User: The target is a metal-binding protein from Syntrophoarchaeum, possibly a single domain of it.

Target sequence: MQPENLDDLVAKSLEKGASVAKVLAVKDIITDGRTRLKCQFGCDSFGRNLMCPPHTPSHEECLDILDKYSWAILFEFEIPGEELDMVLAVQREIQDFIETVEFEAMRIGYNFAFCLNASSCRICERCIAWEGEDNLLCRHPRQARPSMDSFGIDVITTLKNIGYEETPRSLFALLLVD

Starting minibinder: NSSFRNLTEEELEVIRRLFRLLRKALRDGADEEEIEELRELAEKVASVQEKIKDNKFLNRLLSREREAVREYLRRQ

Computed backbone of the complex, before any changes:
């Protein structure tokens, strides 16, 4: 049964600038352990960003965490092109957005509300994990969030599962609500 | 809610060109024609922002880019 005030949260998210905010059941989110291959062997952030593997929960732990939720909100953010600086700018704005909507969800009673980012964390120019520091304390623990990909979510297949016919020129974030 | 999908392809290309030209300018410098083009693109993006002014996310994104352009131009 969908929580009563999810529509209010959706409306707030659209007001804050998500292009689309869509409620979905967590059971409709598709996970795939092969996402770890893309992280470990295809991403410069692996091990160099505290919000990326191996600093994040293991794949099995991520699945156990997802199983505790029933409802989520998927956010879409359009990008006008694939220029690196434009994508990075959108990614940075998504960081501020997800902090805001997670806080709003907690304020209205969702004590375990937790956002998954659209990308590796972009708050710092260089993550402390990149700098090889012995003390791996995130500089922004309240804002930094792991990505959907790092949680083992197959974003492309999830989009198809919920009705996207093509992958749009967009980035996606997720709020795990309740 | 307004989005980039509510813009014409011409308006989208103005936005893309602003991002590309600022990146080129920061990397390699801009000549007089490019400096003038940056000014023109920033004004066109401001006009585009009026069409999507209800979208706070996109307006922050575009406003920050325009601010970066203004800072670059100030130093020239």
């Amino acid at each position: 049964m969908q929580p009563e005030n999810l529509d209010d949260l959706v409306a707030k998210s659209l007001e804050k600038g998500a292009s689309v905010a869509k409620v979905l059941a967590v059971k409709d989110i598709i996970t795939d352990g092969r996402t770890r291959l893309k992280c470990q062997f295809g991403c410069d952030s692996f091990g160099r960003n505290l919000m990326c593997p191996p600093h994040t929960p293991s794949h099995e732990e991520c699945l156990d965490i997802l199983d505790k939720y029933s409802w989520a909100i998927l956010f879409e953010f359009e990008i006008p092109g694939e220029e690196l600086d434009m994508v990075l700018a959108v990614q940075r704005e998504i960081q501020d957005f997800i902090e805001t909507v997670e806080f709003e969800a907690m304020r209205i009673g969702y004590n375990f509300a937790f956002c998954l980012n659209a990308s590796s964390c972009r708050i710092c120019e260089r993550c402390i994990a990149w700098e090889g520091e012995d003390n791996l304390l995130c500089r922004h623990p309240r804002q930094a969030r792991p990505s959907m990909d790092s949680f083992g979510i197959d974003v492309i297949t999830t989009l198809k599962n919920i009705g996207y016919e093509e992958t749009p020129r967009s980035l996606f974030a997720l709020l795990l609500v309740d | 809610n307004s989005s980039f999908r509510n813009l014409t392809e011409e308006e989208l290309e103005v936005i893309r060109r602003l991002f590309r030209l600022l990146r080129k300018a920061l990397r390699d410098g801009a000549d007089e024609e490019e400096i003038e083009e940056l000014r023109e693109l920033a004004e066109k993006v401001a006009s585009v922002q009026e069409k999507i002014k209800d979208n706070k996310f996109l307006n922050r994104l575009l406003s920050r880019e325009r601010e970066a352009v203004r800072e670059y131009l100030r130093r020239q």

Expert: All structures and binding effects discussed here are computed predictions; none is a laboratory measurement.

User: The first candidate is p.Leu61Asn. This leucine, in the binder's third helix, packs against the target's Ala89, Val90 and Glu93. What happens?

Expert: Predicted affinity falls sharply, and the candidate cannot be placed reliably on the target. Asparagine's polar amide is probably a poor match for the nonpolar surface of Ala89 and Val90. The starting sequence remains the working design.

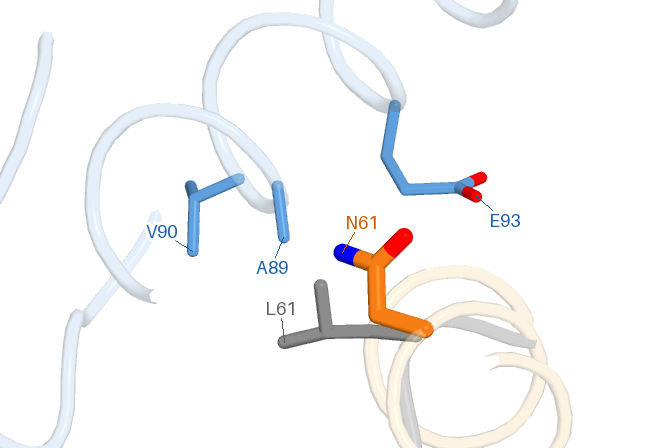
The change p.Leu61Asn, overlaid on the earlier pose near Ala89, Val90 and Glu93, with the old side chain gray, the new one orange and target residues blue. Each close-up shows one of several predicted models, with close polar atoms joined by dashes; the text counts only contacts that most of the models share.

User: How about p.Phe4Tyr, in the binder's opening loop? Phe4 lies against target Glu78, Ile79 and Pro80, and its backbone hydrogen-bonds to Glu78.

Expert: The predicted effect is negative, and the binding position becomes uncertain. Tyrosine adds only a hydroxyl, which may be awkward to fit at the tip of a rigid ring here. Phe4 stays.

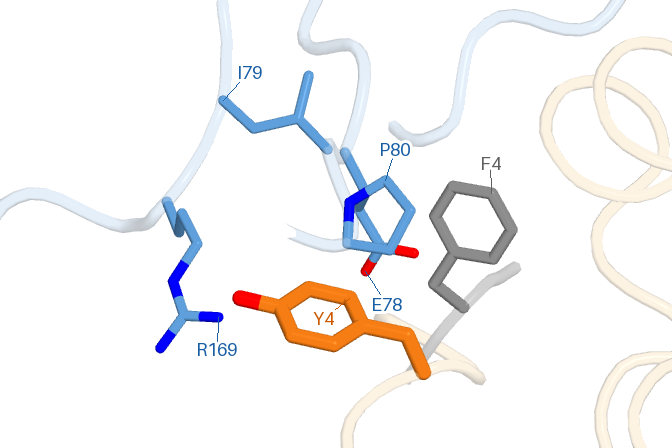
The change p.Phe4Tyr beside target Glu78, Ile79, Pro80 and Arg169.

User: Binder Arg60, in the third helix, forms a salt bridge with target Glu93. What does p.Arg60Lys do?

Expert: Predicted affinity holds about level, so the change is not adopted. The lysine rests against Glu93 and pairs with target Asp96 instead. With neighboring acids on offer, either flexible, positive side chain can apparently find a partner.

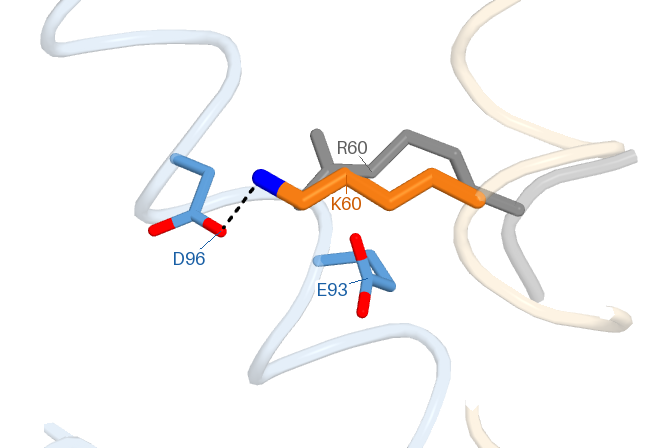
The change p.Arg60Lys with target Glu93 and Asp96.

User: What if p.Phe4Arg replaces the ring lying along target Glu78, Ile79 and Pro80?

Expert: The predicted effect is neutral, and Phe4 stays. Arginine only grazes Glu78, and binder Arg5 and Arg23 lose their salt bridges. However, binder Leu58 now meets target Pro80, and binder Arg60 hydrogen-bonds to the backbone of target Lys16. These gains may offset the losses.

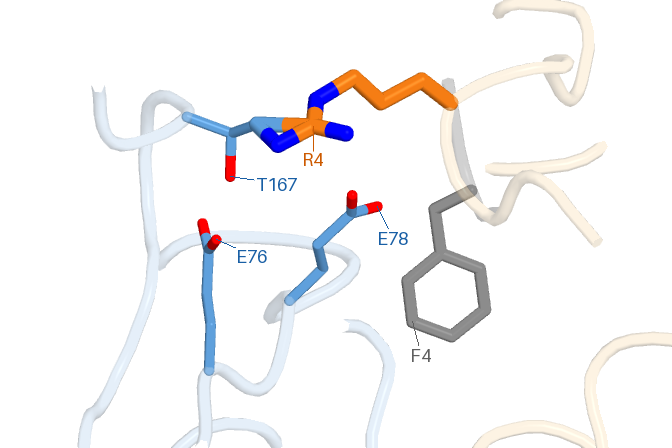
The change p.Phe4Arg near target Glu76, Glu78 and Thr167, with the old binder overlaid on the new pose.

User: Asn1, at the binder's tip, hydrogen-bonds to the backbone of target Leu14. How does p.Asn1Gly fare?

Expert: There is little difference in predicted affinity. Glycine makes no lasting contact, and binder Phe4 loses its hydrogen bond to target Glu78 and its packing on Ile79. These contacts near the chain's end seem dispensable, though the change is not kept.

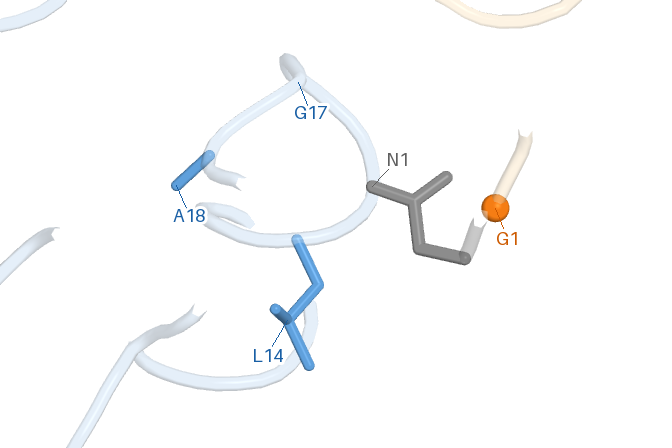
The change p.Asn1Gly near target Leu14, Gly17 and Ala18.

User: And p.Arg60Tyr, replacing the arginine paired with target Glu93?

Expert: The predicted effect is strongly negative, with no dependable binding arrangement. Since lysine is tolerated, the likely problem is losing the positive charge beside the target's acids, adding a stiff ring, or both. Arg60 remains.

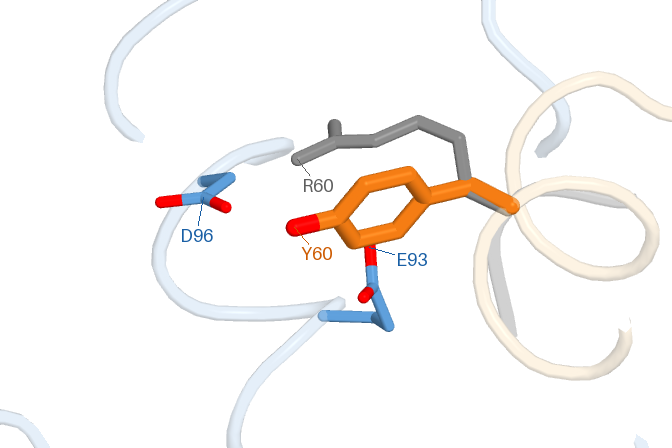
The change p.Arg60Tyr, overlaid on the earlier pose beside target Glu93 and Asp96.

User: Take p.Asn1Phe, again replacing the residue bonded to target Leu14's backbone.

Expert: Predicted affinity is essentially unchanged, and Asn1 stays. The ring settles against target Leu14 and Glu15, while binder Phe4 loses its hydrogen bond to Glu78. Asparagine, glycine and phenylalanine fare alike, suggesting that little depends on this side chain.

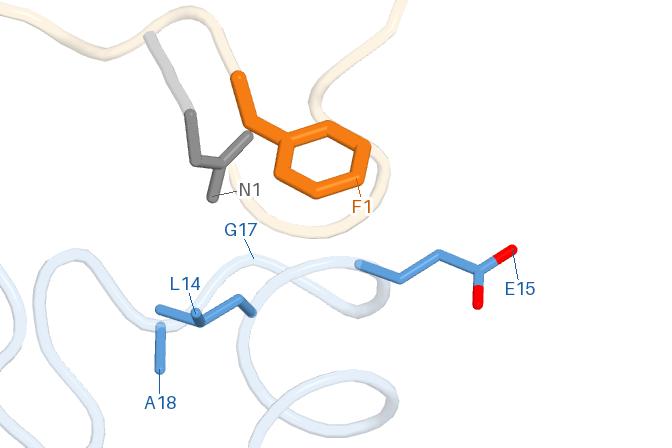
The change p.Asn1Phe near target Leu14, Glu15, Gly17 and Ala18.

User: In the binder's first helix, Arg23 lies against target Asp85 and forms a salt bridge with it. What comes of p.Arg23Leu?

Expert: Predicted affinity falls, and the candidate's placement is unclear. Leucine suits a helix but cannot pair with a carboxylate, so it probably fits this acidic spot less well. The working design keeps Arg23.

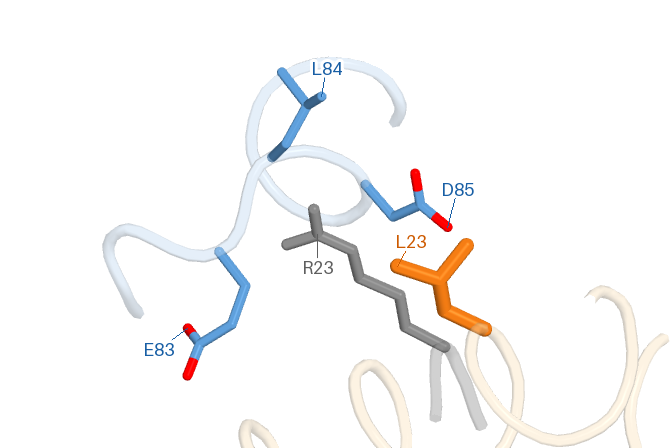
The change p.Arg23Leu beside target Glu83, Leu84 and Asp85.

User: Leu12, in the same binder helix, just brushes target Pro80. What about p.Leu12Asp?

Expert: Here the predicted effect is negative, and no well-defined complex emerges. Such a light contact explains little by itself. Aspartate may be unwelcome beside the nonpolar proline ring, or it may weaken the binder's helix. Leu12 stays.

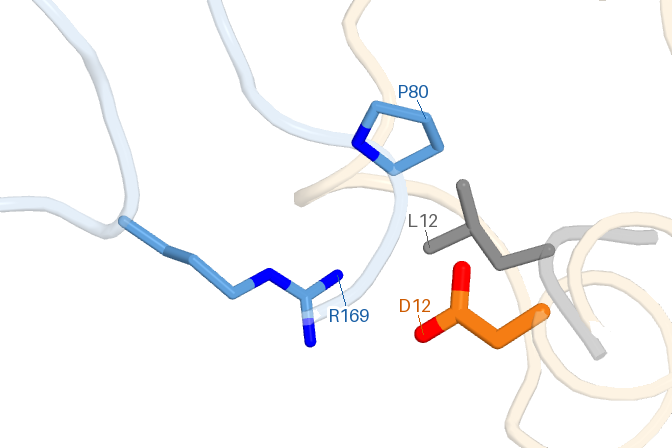
The change p.Leu12Asp near target Pro80 and Arg169.

User: Lys56 begins the binder's third helix and only skims target Glu15 and Lys16. How does p.Lys56Pro do?

Expert: Predicted affinity rises, and this candidate becomes the working design. Proline packs against target Lys16. It is often comfortable at the start of a helix, so it may steady the backbone while also removing a positive charge near that lysine.

Elsewhere, binder Phe4 loses contact with target Ile79. Binder Arg16 is no longer close to the like charge of target Arg169, although binder Arg64 now approaches target Arg92.

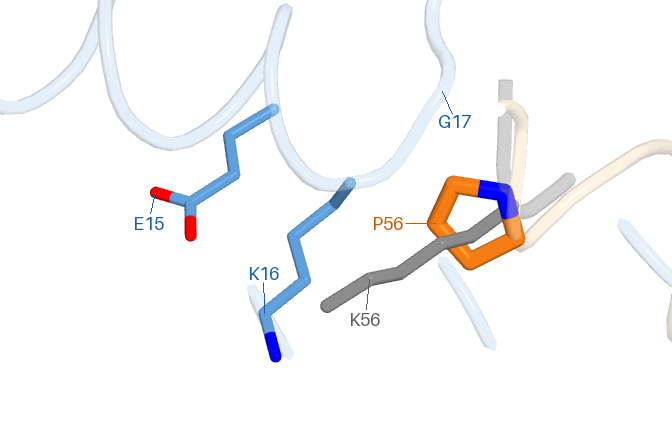
The change p.Lys56Pro with target Glu15, Lys16 and Gly17.

User: Arg16, in the binder's first helix, hydrogen-bonds to the backbone of target Pro80 and packs against Met86. What does p.Arg16Asp do?

Expert: It brings a large fall in predicted affinity and is dropped. Aspartate contacts target Gly81 and Glu83 and hydrogen-bonds to the backbone of Glu82 and Glu83, but no longer reaches Met86. The binder's opening loop also rearranges: Ser2 and Phe4 gain contacts, while Asn1, Ser3 and Arg5 lose some. The new hydrogen bonds may not make up for the short side chain's lost packing.

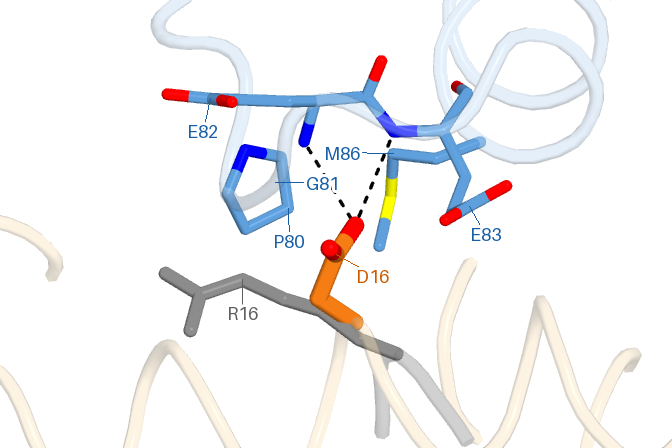
The change p.Arg16Asp with target Pro80, Gly81, Glu82, Glu83 and Met86.

User: Consider p.Asn55Tyr. Asn55 sits in the loop just before the binder's third helix, in faint contact with target Gly17.

Expert: Predicted affinity falls steeply, leaving the binding mode unresolved. The old contact is too slight to explain this. Asparagine often caps the start of a helix, a role tyrosine might fill poorly, or the ring may crowd the target. Asn55 is retained.

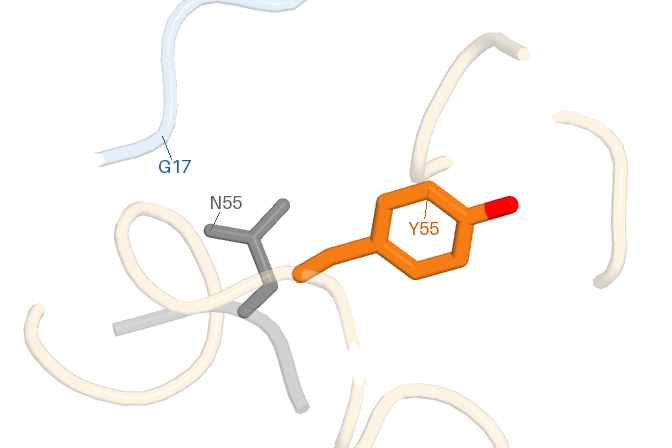
The change p.Asn55Tyr beside target Gly17.

User: Arg5, in the binder's opening loop, rests on target Glu78 and forms a salt bridge with it. What follows from p.Arg5Tyr?

Expert: The predicted effect is negative, so Arg5 stays. Tyrosine scarcely reaches Glu78, and binder Asn1 and Ser3 lose their hydrogen bonds to the target, though binder Arg16 gains contact with target Gly81. An uncharged ring probably holds this loop against the acid less effectively.

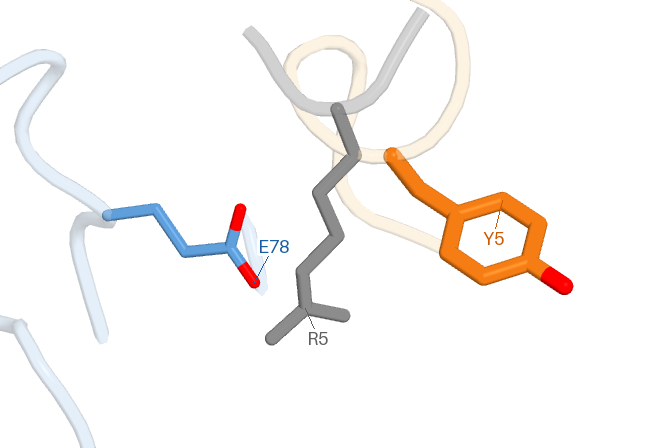
The change p.Arg5Tyr beside target Glu78.

User: The working design's Pro56 packs against target Lys16. What happens with p.Pro56Glu?

Expert: Predicted affinity falls, and proline is kept. Glutamate still packs against that lysine and even adds a salt bridge, while binder Phe19 gains contact with target Asp85. The contacts therefore do not explain the loss. Proline fares better than both lysine and glutamate, which suggests that its rigidity or compact shape matters more than charge.

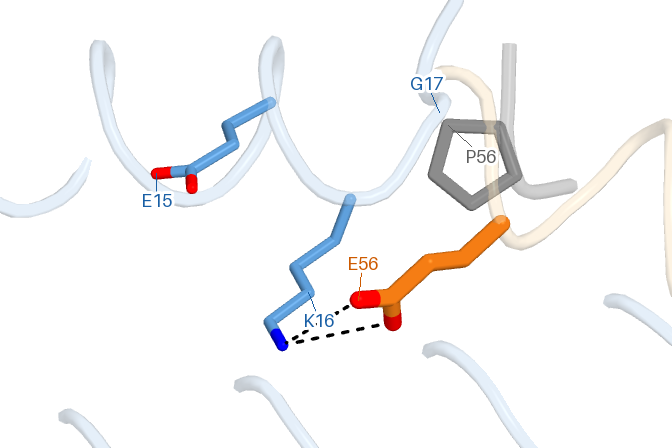
The change p.Pro56Glu with target Glu15, Lys16 and Gly17.

User: Phe19, in the binder's first helix, lies against target Met86 and Ala89. How does p.Phe19Asp turn out?

Expert: The predicted effect is severely negative, with no trustworthy placement on the target. Aspartate probably leaves that hydrophobic patch uncovered while bringing a negative charge near target Glu83 and Asp85. Phe19 remains.

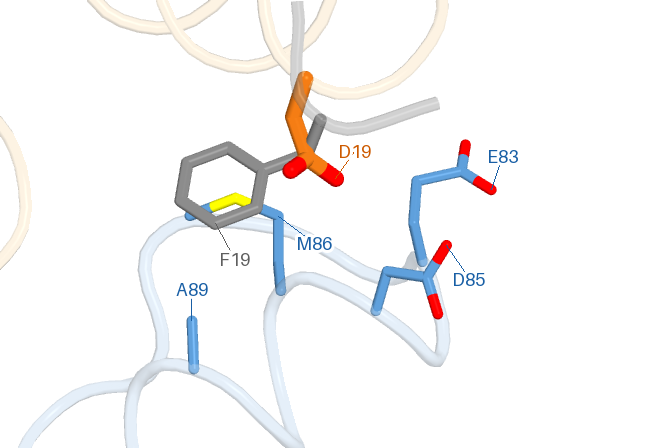
The change p.Phe19Asp near target Glu83, Asp85, Met86 and Ala89.

User: What about p.Arg16Glu, at the binder position that touches target Met86 and the backbone of Pro80?

Expert: Predicted affinity stays about the same, and Arg16 is retained. Glutamate makes the contacts aspartate does with target Gly81, Glu82 and Glu83, but also reaches Met86. Binder Phe4, Leu12 and Phe19 gain packing, while Arg5 loses packing and Arg23 its salt bridge. Since arginine and glutamate both serve and aspartate does not, length seems more important here than charge.

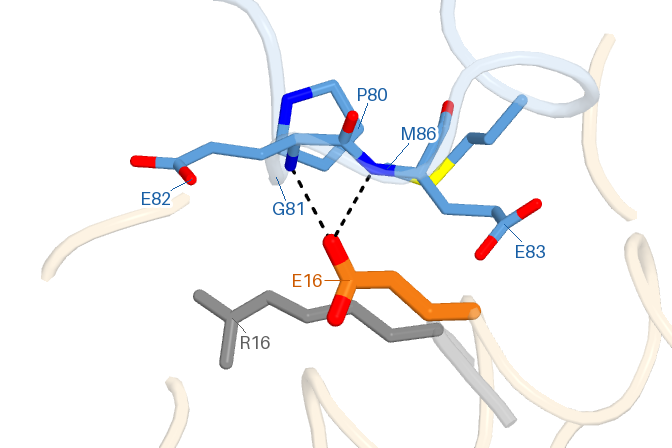
The change p.Arg16Glu with target Pro80, Gly81, Glu82, Glu83 and Met86.

User: Arg20, also in the binder's first helix, forms a salt bridge with target Glu83. What does p.Arg20Lys do?

Expert: The predicted effect is negligible, and the change is not taken up. Lysine makes only glancing contact with Glu83. That particular salt bridge may contribute little, at least while the position stays positively charged.

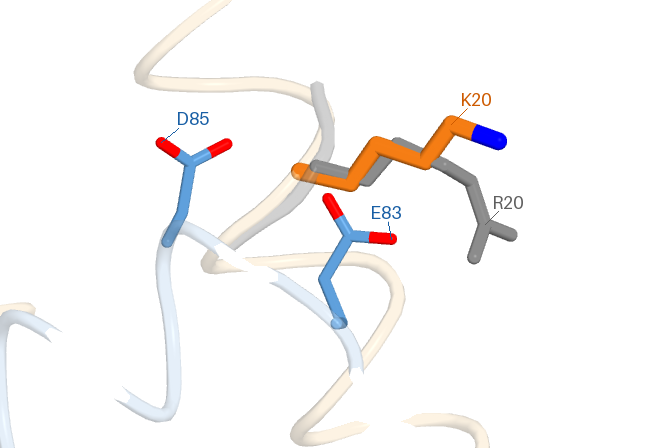
The change p.Arg20Lys near target Glu83 and Asp85.

User: In the working design, Phe4 packs against target Pro80. How does p.Phe4Val fare?

Expert: Predicted affinity rises substantially, making this the new working design. Valine packs against target Glu78, Ile79 and Pro80. The binder's first helix gains contacts too: Leu12 with target Pro80, Arg16 with Gly81, and Phe19 with Asp85.

A compact, branched side chain may let both loop and helix sit more snugly. That would fit the lack of improvement with the larger tyrosine and arginine, although those candidates also lack Pro56.

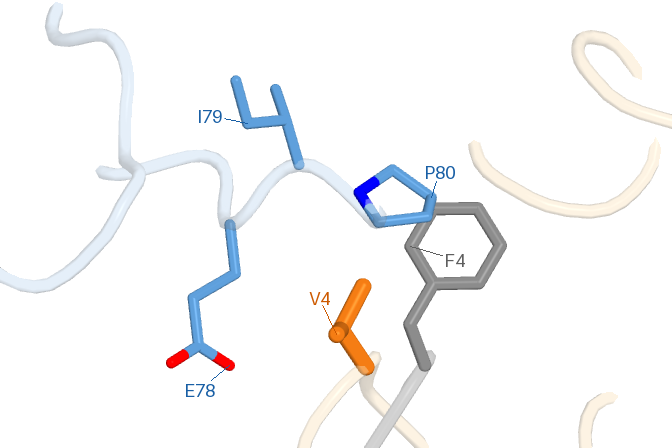
The change p.Phe4Val with target Glu78, Ile79 and Pro80.

User: Which design comes out best overall?

Expert: The one carrying p.Phe4Val and p.Lys56Pro. Its predicted affinity is far above that of the starting design, and its interface is modelled with confidence.

Final sequence: NSSVRNLTEEELEVIRRLFRLLRKALRDGADEEEIEELRELAEKVASVQEKIKDNPFLNRLLSREREAVREYLRRQ

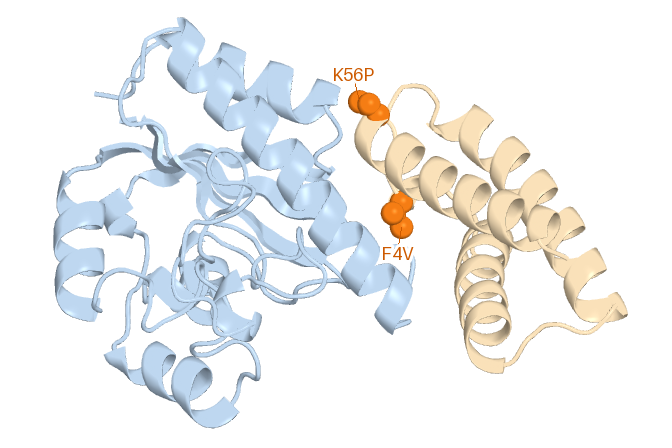
The whole final complex, with the target pale blue, the binder pale orange and the changed side chains, Val4 and Pro56, as orange spheres.

User: So what does this target want from a binder?

Expert: The predictions favor hydrophobic coverage of the target's helix: binder Phe19 on Met86 and Ala89, and binder Leu61 on Ala89 and Val90. Binder Phe57 packs against target Phe77, Val90 and Ile94, though no candidate tests it. They also favor a compact valine at binder position 4, leucine at 12 beside target Pro80, and asparagine and proline at 55 and 56, leading into the third helix.

Around that core, they favor positive side chains facing the target's acids: binder Arg5 at Glu78, Arg23 at Asp85, and arginine or lysine at 60 near Glu93 and Asp96, where the untested Arg64 also pairs. Binder position 16 appears to need length more than a particular charge, position 20 accepts arginine or lysine, and position 1 is permissive.

The predictions argue against small polar or charged residues at binder positions 12, 16, 19 and 61, tyrosine at 4 or 55, uncharged replacements at 5, 23 and 60, and trading the proline at 56 for a salt bridge.